A minibinder for bacterial S23 ribosomal protein

The starting design was a 64-residue minibinder that laid its first and third helices against a mostly helical face of bacterial S23 ribosomal protein. Every structure and binding outcome here was computed rather than measured.

Target sequence: MSLIKYHKDLIVYQKAFDSAMQIYFLSKSFPIEERYSLTDQIRRSSRSVCGNISEAWRKRRYEKLFINKLIDSEGEAAETQNWLDFSLACNYIDKEIYNELYLKYDEILAMLVKMSKDSGKWTFSNTQ

Starting design: MTAEEYAQAIKEEYGLTEEEKEEVKASYLPTFEKYMSQGKEAKAIFESFKIAFALLKKLGISEQ

The predicted pose of the binder on its target:
Amino acid sequence: MSLIKYHKDLIVYQKAFDSAMQIYFLSKSFPIEERYSLTDQIRRSSRSVCGNISEAWRKRRYEKLFINKLIDSEGEAAETQNWLDFSLACNYIDKEIYNELYLKYDEILAMLVKMSKDSGKWTFSNTQ
Amino acid sequence: MTAEEYAQAIKEEYGLTEEEKEEVKASYLPTFEKYMSQGKEAKAIFESFKIAFALLKKLGISEQ
């Protein structure tokens, strides 16, 4: 029996989910005027990291599709770091929070890049 | 935001019982109040979430 059955079993998914939930609760402290702008955008992008990982997992028997969805997830992780930059610049979070979350997304990015480079390990397309 | 309001938000998000909410609230309360007393609401929320989420995983409510 495989240790990895569902996307939730992937460590990168778990880290991305934890980070997205941290952002969800943290952004409750952001000004109300950001509700349909920065807050909406950072919640969307951080959740999309997870969404793209889950899609990659279900599409993994097609190596090209697997890699494409992981790349989409990398893009959403980088976009989340962009919104963290603005959150710091607008003084909604301090430098310590910013550094911690930014580093967490750097780790997620590194894991996604590694999964993409090791795609044969994860796909069914290499049945030998 | 108060510690109770934050606990209520967690309860609603994770579908906790009132008993589970009180257990989660108790776990983060010293940390939450420490940072709130310093006027650091974002920090209070951020550090309290780490404590709360660890407990949720331990209780089997969240596996992530």

Binder Tyr6, Ile10, Glu13, Tyr14, Ile45 and Phe49 surrounded target Phe25. Along the binder's third helix, Phe46 met a patch including target Leu26, Ile97 and Leu101, while binder Lys50 formed a salt bridge with target Glu100.

The Ile10→Ala and Glu13→Leu variant was predicted to be a far weaker binder than the start. Both original first-helix residues had rested on target Phe25, and Glu13 had also contacted target Met21 and hydrogen-bonded to target Tyr24. Alanine offers less surface and leucine cannot make that bond, but the variant could not be placed reliably, and the two effects were not separated.

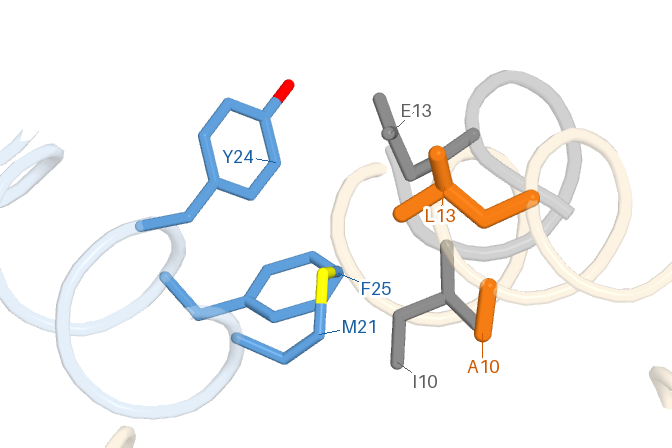
Ile10→Ala and Glu13→Leu, with old side chains gray, new ones orange, and target Met21, Tyr24 and Phe25 blue. These views use one predicted model apiece and draw its polar contacts as dashes; the discussion ignores those that don't recur across predictions.

Lys58→Ser likely made the binder far looser than the start. Lys58, in the third helix, had no consistent contact with the target, and the serine variant had no dependable placement, so the contacts did not explain the loss.

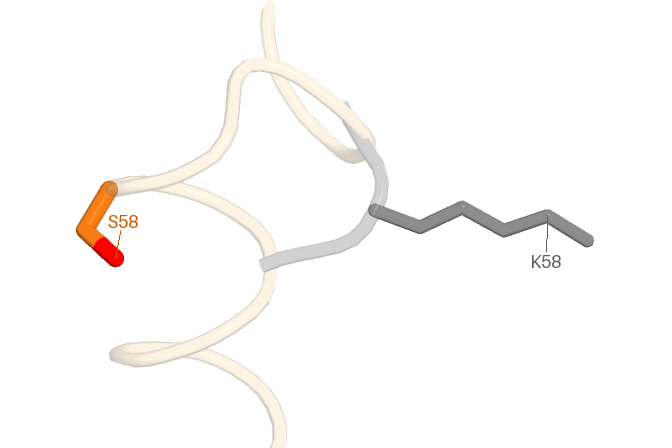
Lys58→Ser overlaid on the earlier pose, with no target residue near enough to draw.

With Lys43→Tyr and Phe53→Trp, predicted binding deteriorated sharply from the start. In the third helix, Lys43 had paired with target Glu96 and touched target Ile97, while Phe53 had lain against target Asp18. No reliable complex emerged, and either the lost charge or the added bulk could have been responsible.

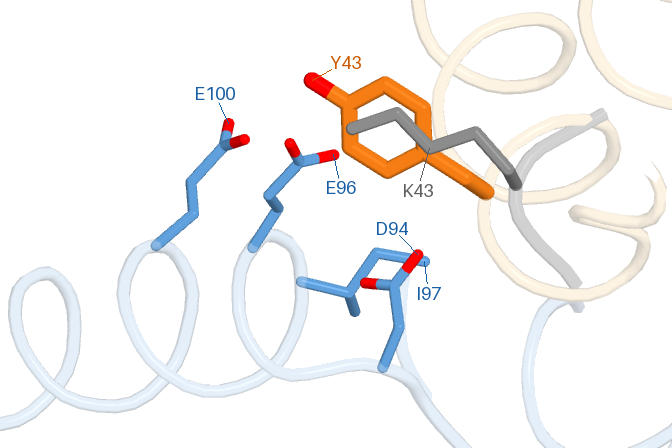
Lys43→Tyr near target Asp94, Glu96, Ile97 and Glu100.

The Phe53→Gln variant was predicted to bind far more tightly than the start. Glutamine stayed against target Asp18 and added hydrogen bonds to its backbone and to target Gln22. Binder Lys57 gained a salt bridge with Asp18 and binder Lys50 settled against target Glu100, although binder Glu41 eased away from target Ser29. An amide probably suited this polar patch better than an aromatic ring. This became the best design so far.

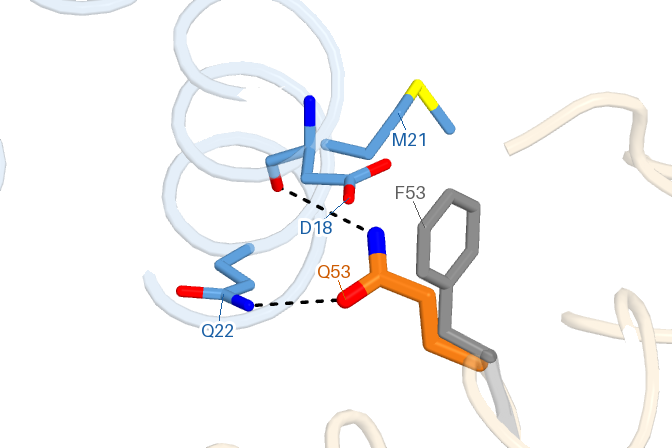
Phe53→Gln near target Asp18, Met21 and Gln22.

The Glu41→Asp variant was computed to be a much weaker binder than the best design so far. Glu41, in the third helix, had only grazed target Ser29, and shortening it left the binder's position uncertain. So faint a contact did not account for the drop.

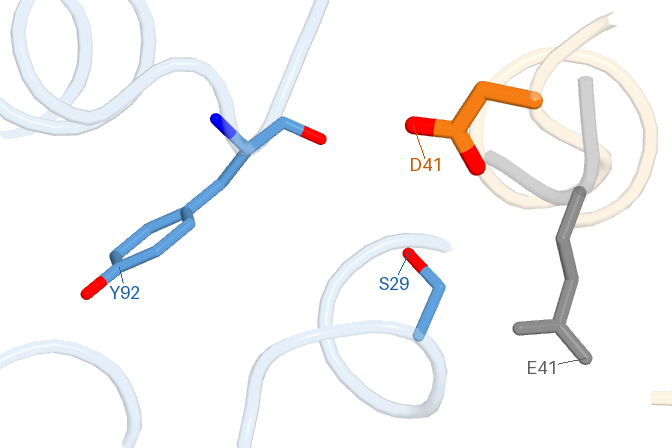
Glu41→Asp overlaid on the earlier pose, near target Ser29 and Tyr92.

Glu13→Asp with Phe46→Met was expected to make the binder far looser than the best design so far. Glu13 had hydrogen-bonded to target Tyr24, and Phe46 had nestled among target Leu26, Ile97, Glu100 and Leu101. The variant gave no trustworthy complex. The shorter acid may have fallen short of its partner, or flexible methionine may have filled the patch less well.

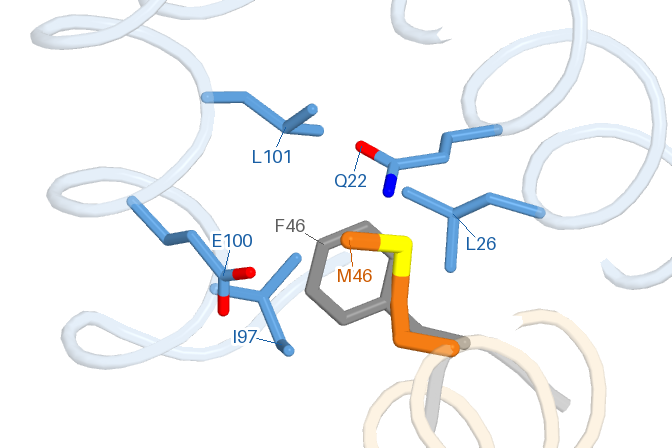
Phe46→Met near target Gln22, Leu26, Ile97, Glu100 and Leu101.

With Ala42→Pro, modelled binding fell far below that of the best design so far. Ala42 had lightly touched target Leu26, Ser29, Tyr92 and Ile97. Proline constrains the backbone and may have disturbed the third helix, though the variant's placement was too uncertain to tell.

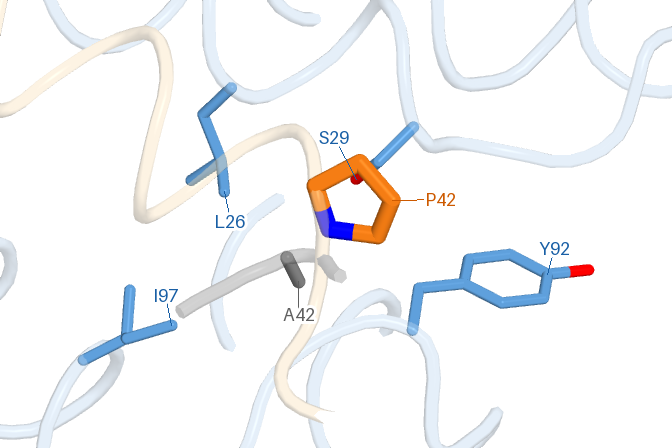
Ala42→Pro overlaid on the earlier pose, near target Leu26, Ser29, Tyr92 and Ile97.

The Gln64→Asp variant was predicted to bind much less tightly than the best design so far. The terminal glutamine had brushed target Gln14 and Asp18, whereas aspartate brushed only Gln14. Repulsion from Asp18 was a plausible cause, although the contacts changed little.

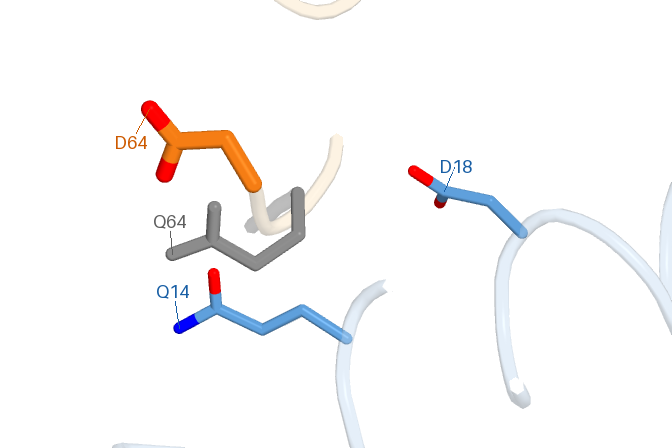
Gln64→Asp near target Gln14 and Asp18.

Glu63→Pro made the binder tighter than the best design so far, according to the prediction. In the terminal loop, glutamate had formed a salt bridge with target Lys8. Proline instead lay against target Phe17 and Met21, where its nonpolar ring probably found a good match and may have steadied the tail. It was carried forward with Gln53.

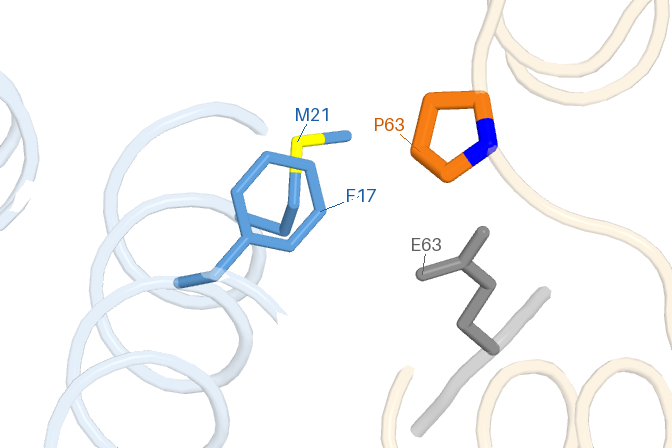
Glu63→Pro near target Phe17 and Met21, with the old binder overlaid on the new pose.

With Tyr14→Leu, predicted binding deteriorated relative to the best design so far. The first-helix tyrosine had pressed against target Met21, which leucine scarcely reached. Binder Pro63 also lost its packing there, and binder Gln53 shifted its packing from target Asp18 to Gln22. Poorer cover of Met21 probably contributed.

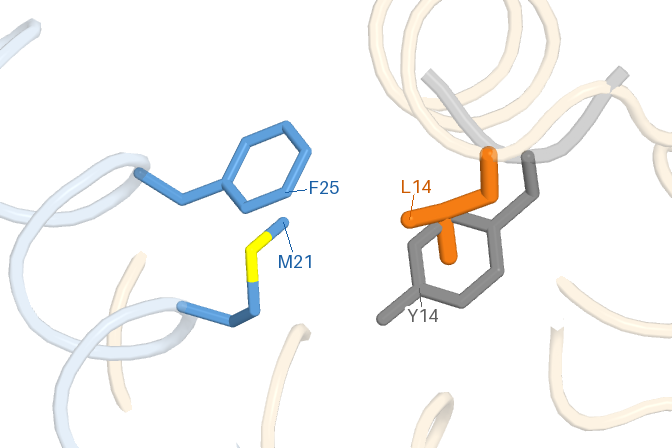
Tyr14→Leu near target Met21 and Phe25.

The Ala42→Leu and Lys57→Tyr variant was modelled as a far weaker binder than the best design so far. It had no reliable position on the target. Leucine may have crowded the space beside target Leu26 and Tyr92, and tyrosine could not keep the salt bridge to target Asp18, but neither replacement was tried alone.

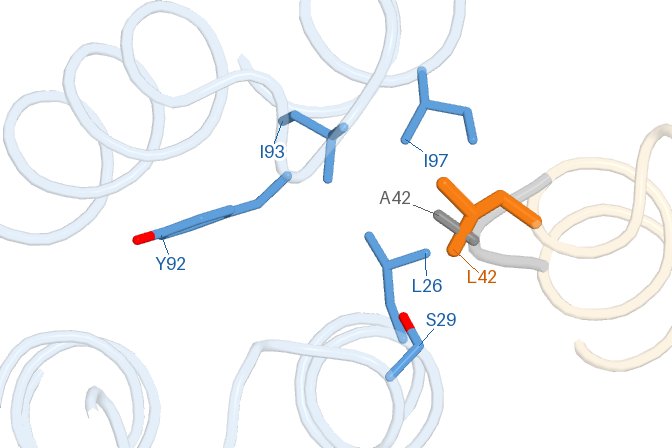
Ala42→Leu near target Leu26, Ser29, Tyr92, Ile93 and Ile97.

The variant with Ile10→Ala alone was predicted to bind far less tightly than the best design so far. Isoleucine had sat against target Phe25, which alanine only skimmed, suggesting that the ring needed a larger nonpolar partner. Binder Gln53 also traded its hydrogen bond to the backbone of target Asp18 for one to the side chain.

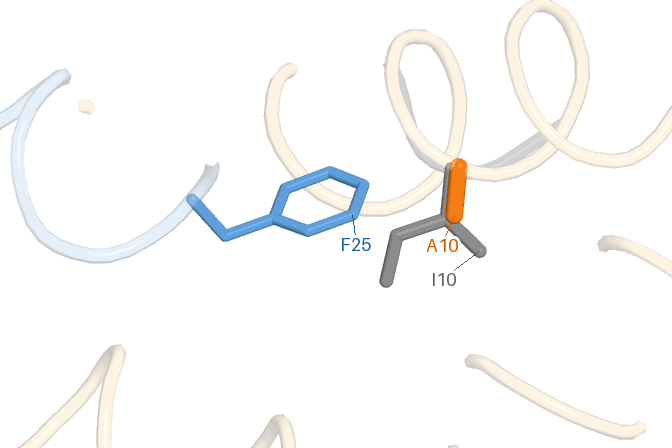
Ile10→Ala near target Phe25.

Lys43→Thr with Ile45→Tyr was expected to make the binder tighter than the best design so far. Threonine gave up the salt bridge to target Glu96 and only grazed target Asp94 and Ile97. Ile45 had contacted target Phe25 and Ser29, whereas tyrosine lay against target Lys28 and Ser29. Its broad, polar-tipped ring may have suited that edge, but neither replacement could be credited alone. Both were carried forward.

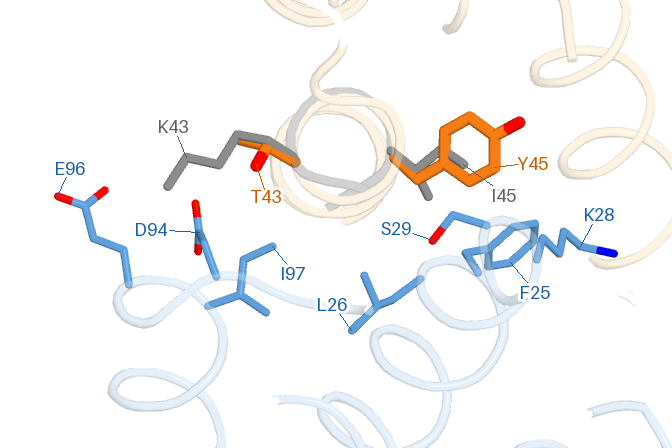
Lys43→Thr and Ile45→Tyr near target Phe25, Lys28, Ser29, Asp94, Glu96 and Ile97.

With Ile10→Ala and Tyr14→Trp, computed binding dropped steeply from the best design so far. The original residues had contacted target Phe25 and Met21 respectively, but neither new one held a steady contact. Binder Glu13 also lost its hydrogen bond to target Tyr24, and binder Pro63 its packing against Met21. The larger ring apparently could not compensate for the alanine.

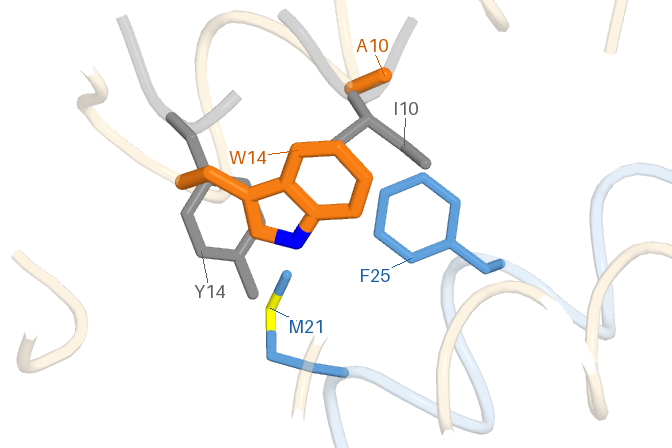
Ile10→Ala and Tyr14→Trp near target Met21 and Phe25.

The Tyr6→Pro variant was predicted to bind much less tightly than the best design so far. Tyrosine had leaned on target Phe25, whereas proline hardly reached it and may have distorted the first helix. Binder Ala9 and Tyr45 moved against Phe25, but binder Glu13 lost its packing there, as did binder Met1 on target Lys28.

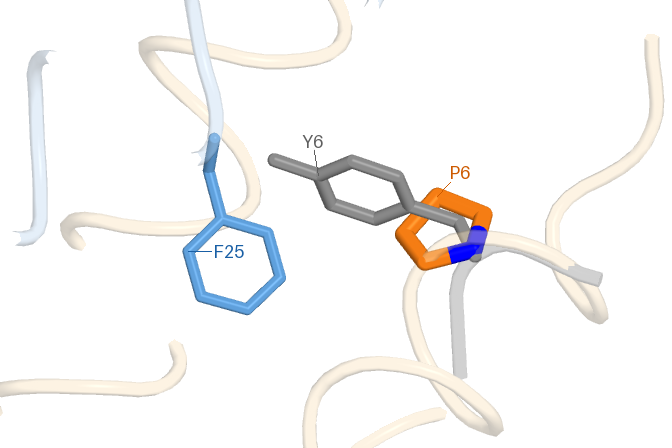
Tyr6→Pro near target Phe25.

The Met1→Tyr variant was computed to be a weaker binder than the best design so far. Both side chains rested on target Lys28 from the binder's opening loop, so the contacts left the difference unexplained.

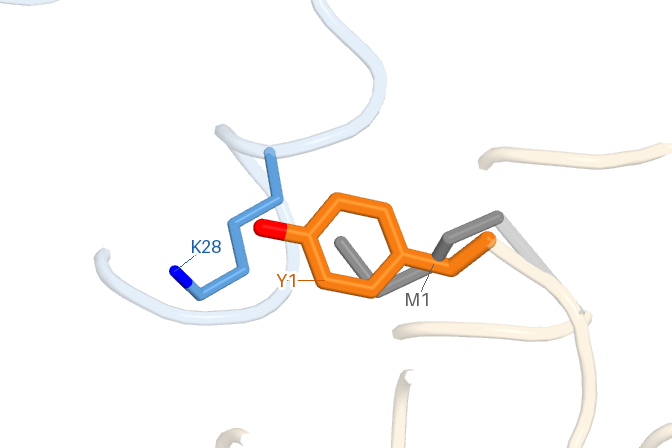
Met1→Tyr near target Lys28.

The best design overall carried Lys43→Thr, Ile45→Tyr, Phe53→Gln and Glu63→Pro. It had a confidently modelled interface and was predicted to bind far better than the start.

Final design: MTAEEYAQAIKEEYGLTEEEKEEVKASYLPTFEKYMSQGKEATAYFESFKIAQALLKKLGISPQ

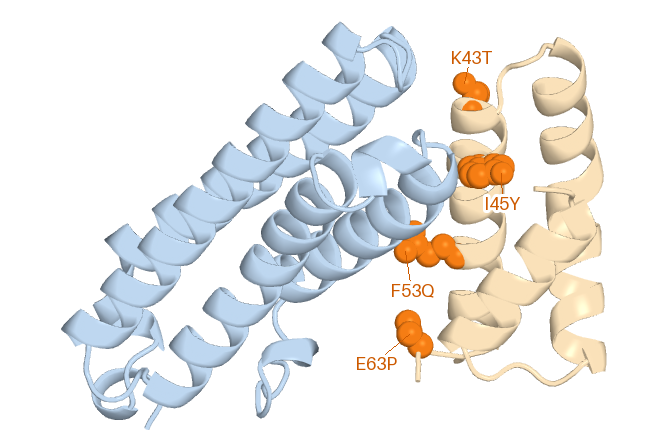
The final complex, with the target pale blue, the binder pale orange and side chains that differ from the start as orange spheres.

The predictions favored generous nonpolar cover of target Phe25 and Met21, supplied by binder Tyr6, Ile10, Tyr14 and Phe49, with binder Pro63 extending it to target Phe17. Around target Asp18 and Gln22, they favored polar partners: an amide at binder position 53, accompanied by a positive charge at 57. Tyrosine at binder position 45 and threonine at 43 were favored as a pair. The best design also kept Glu13 bonded to target Tyr24, Phe46 in the patch around target Leu26, and Lys50 paired with target Glu100, although none of these was varied alone.

The predictions disfavored smaller side chains at binder positions 10 and 14, proline at helical positions 6 and 42, and aspartate at 64. They also favored keeping binder Met1, Glu41 and Lys58 over the replacements tried, so a residue with little or no target contact was not necessarily free to change.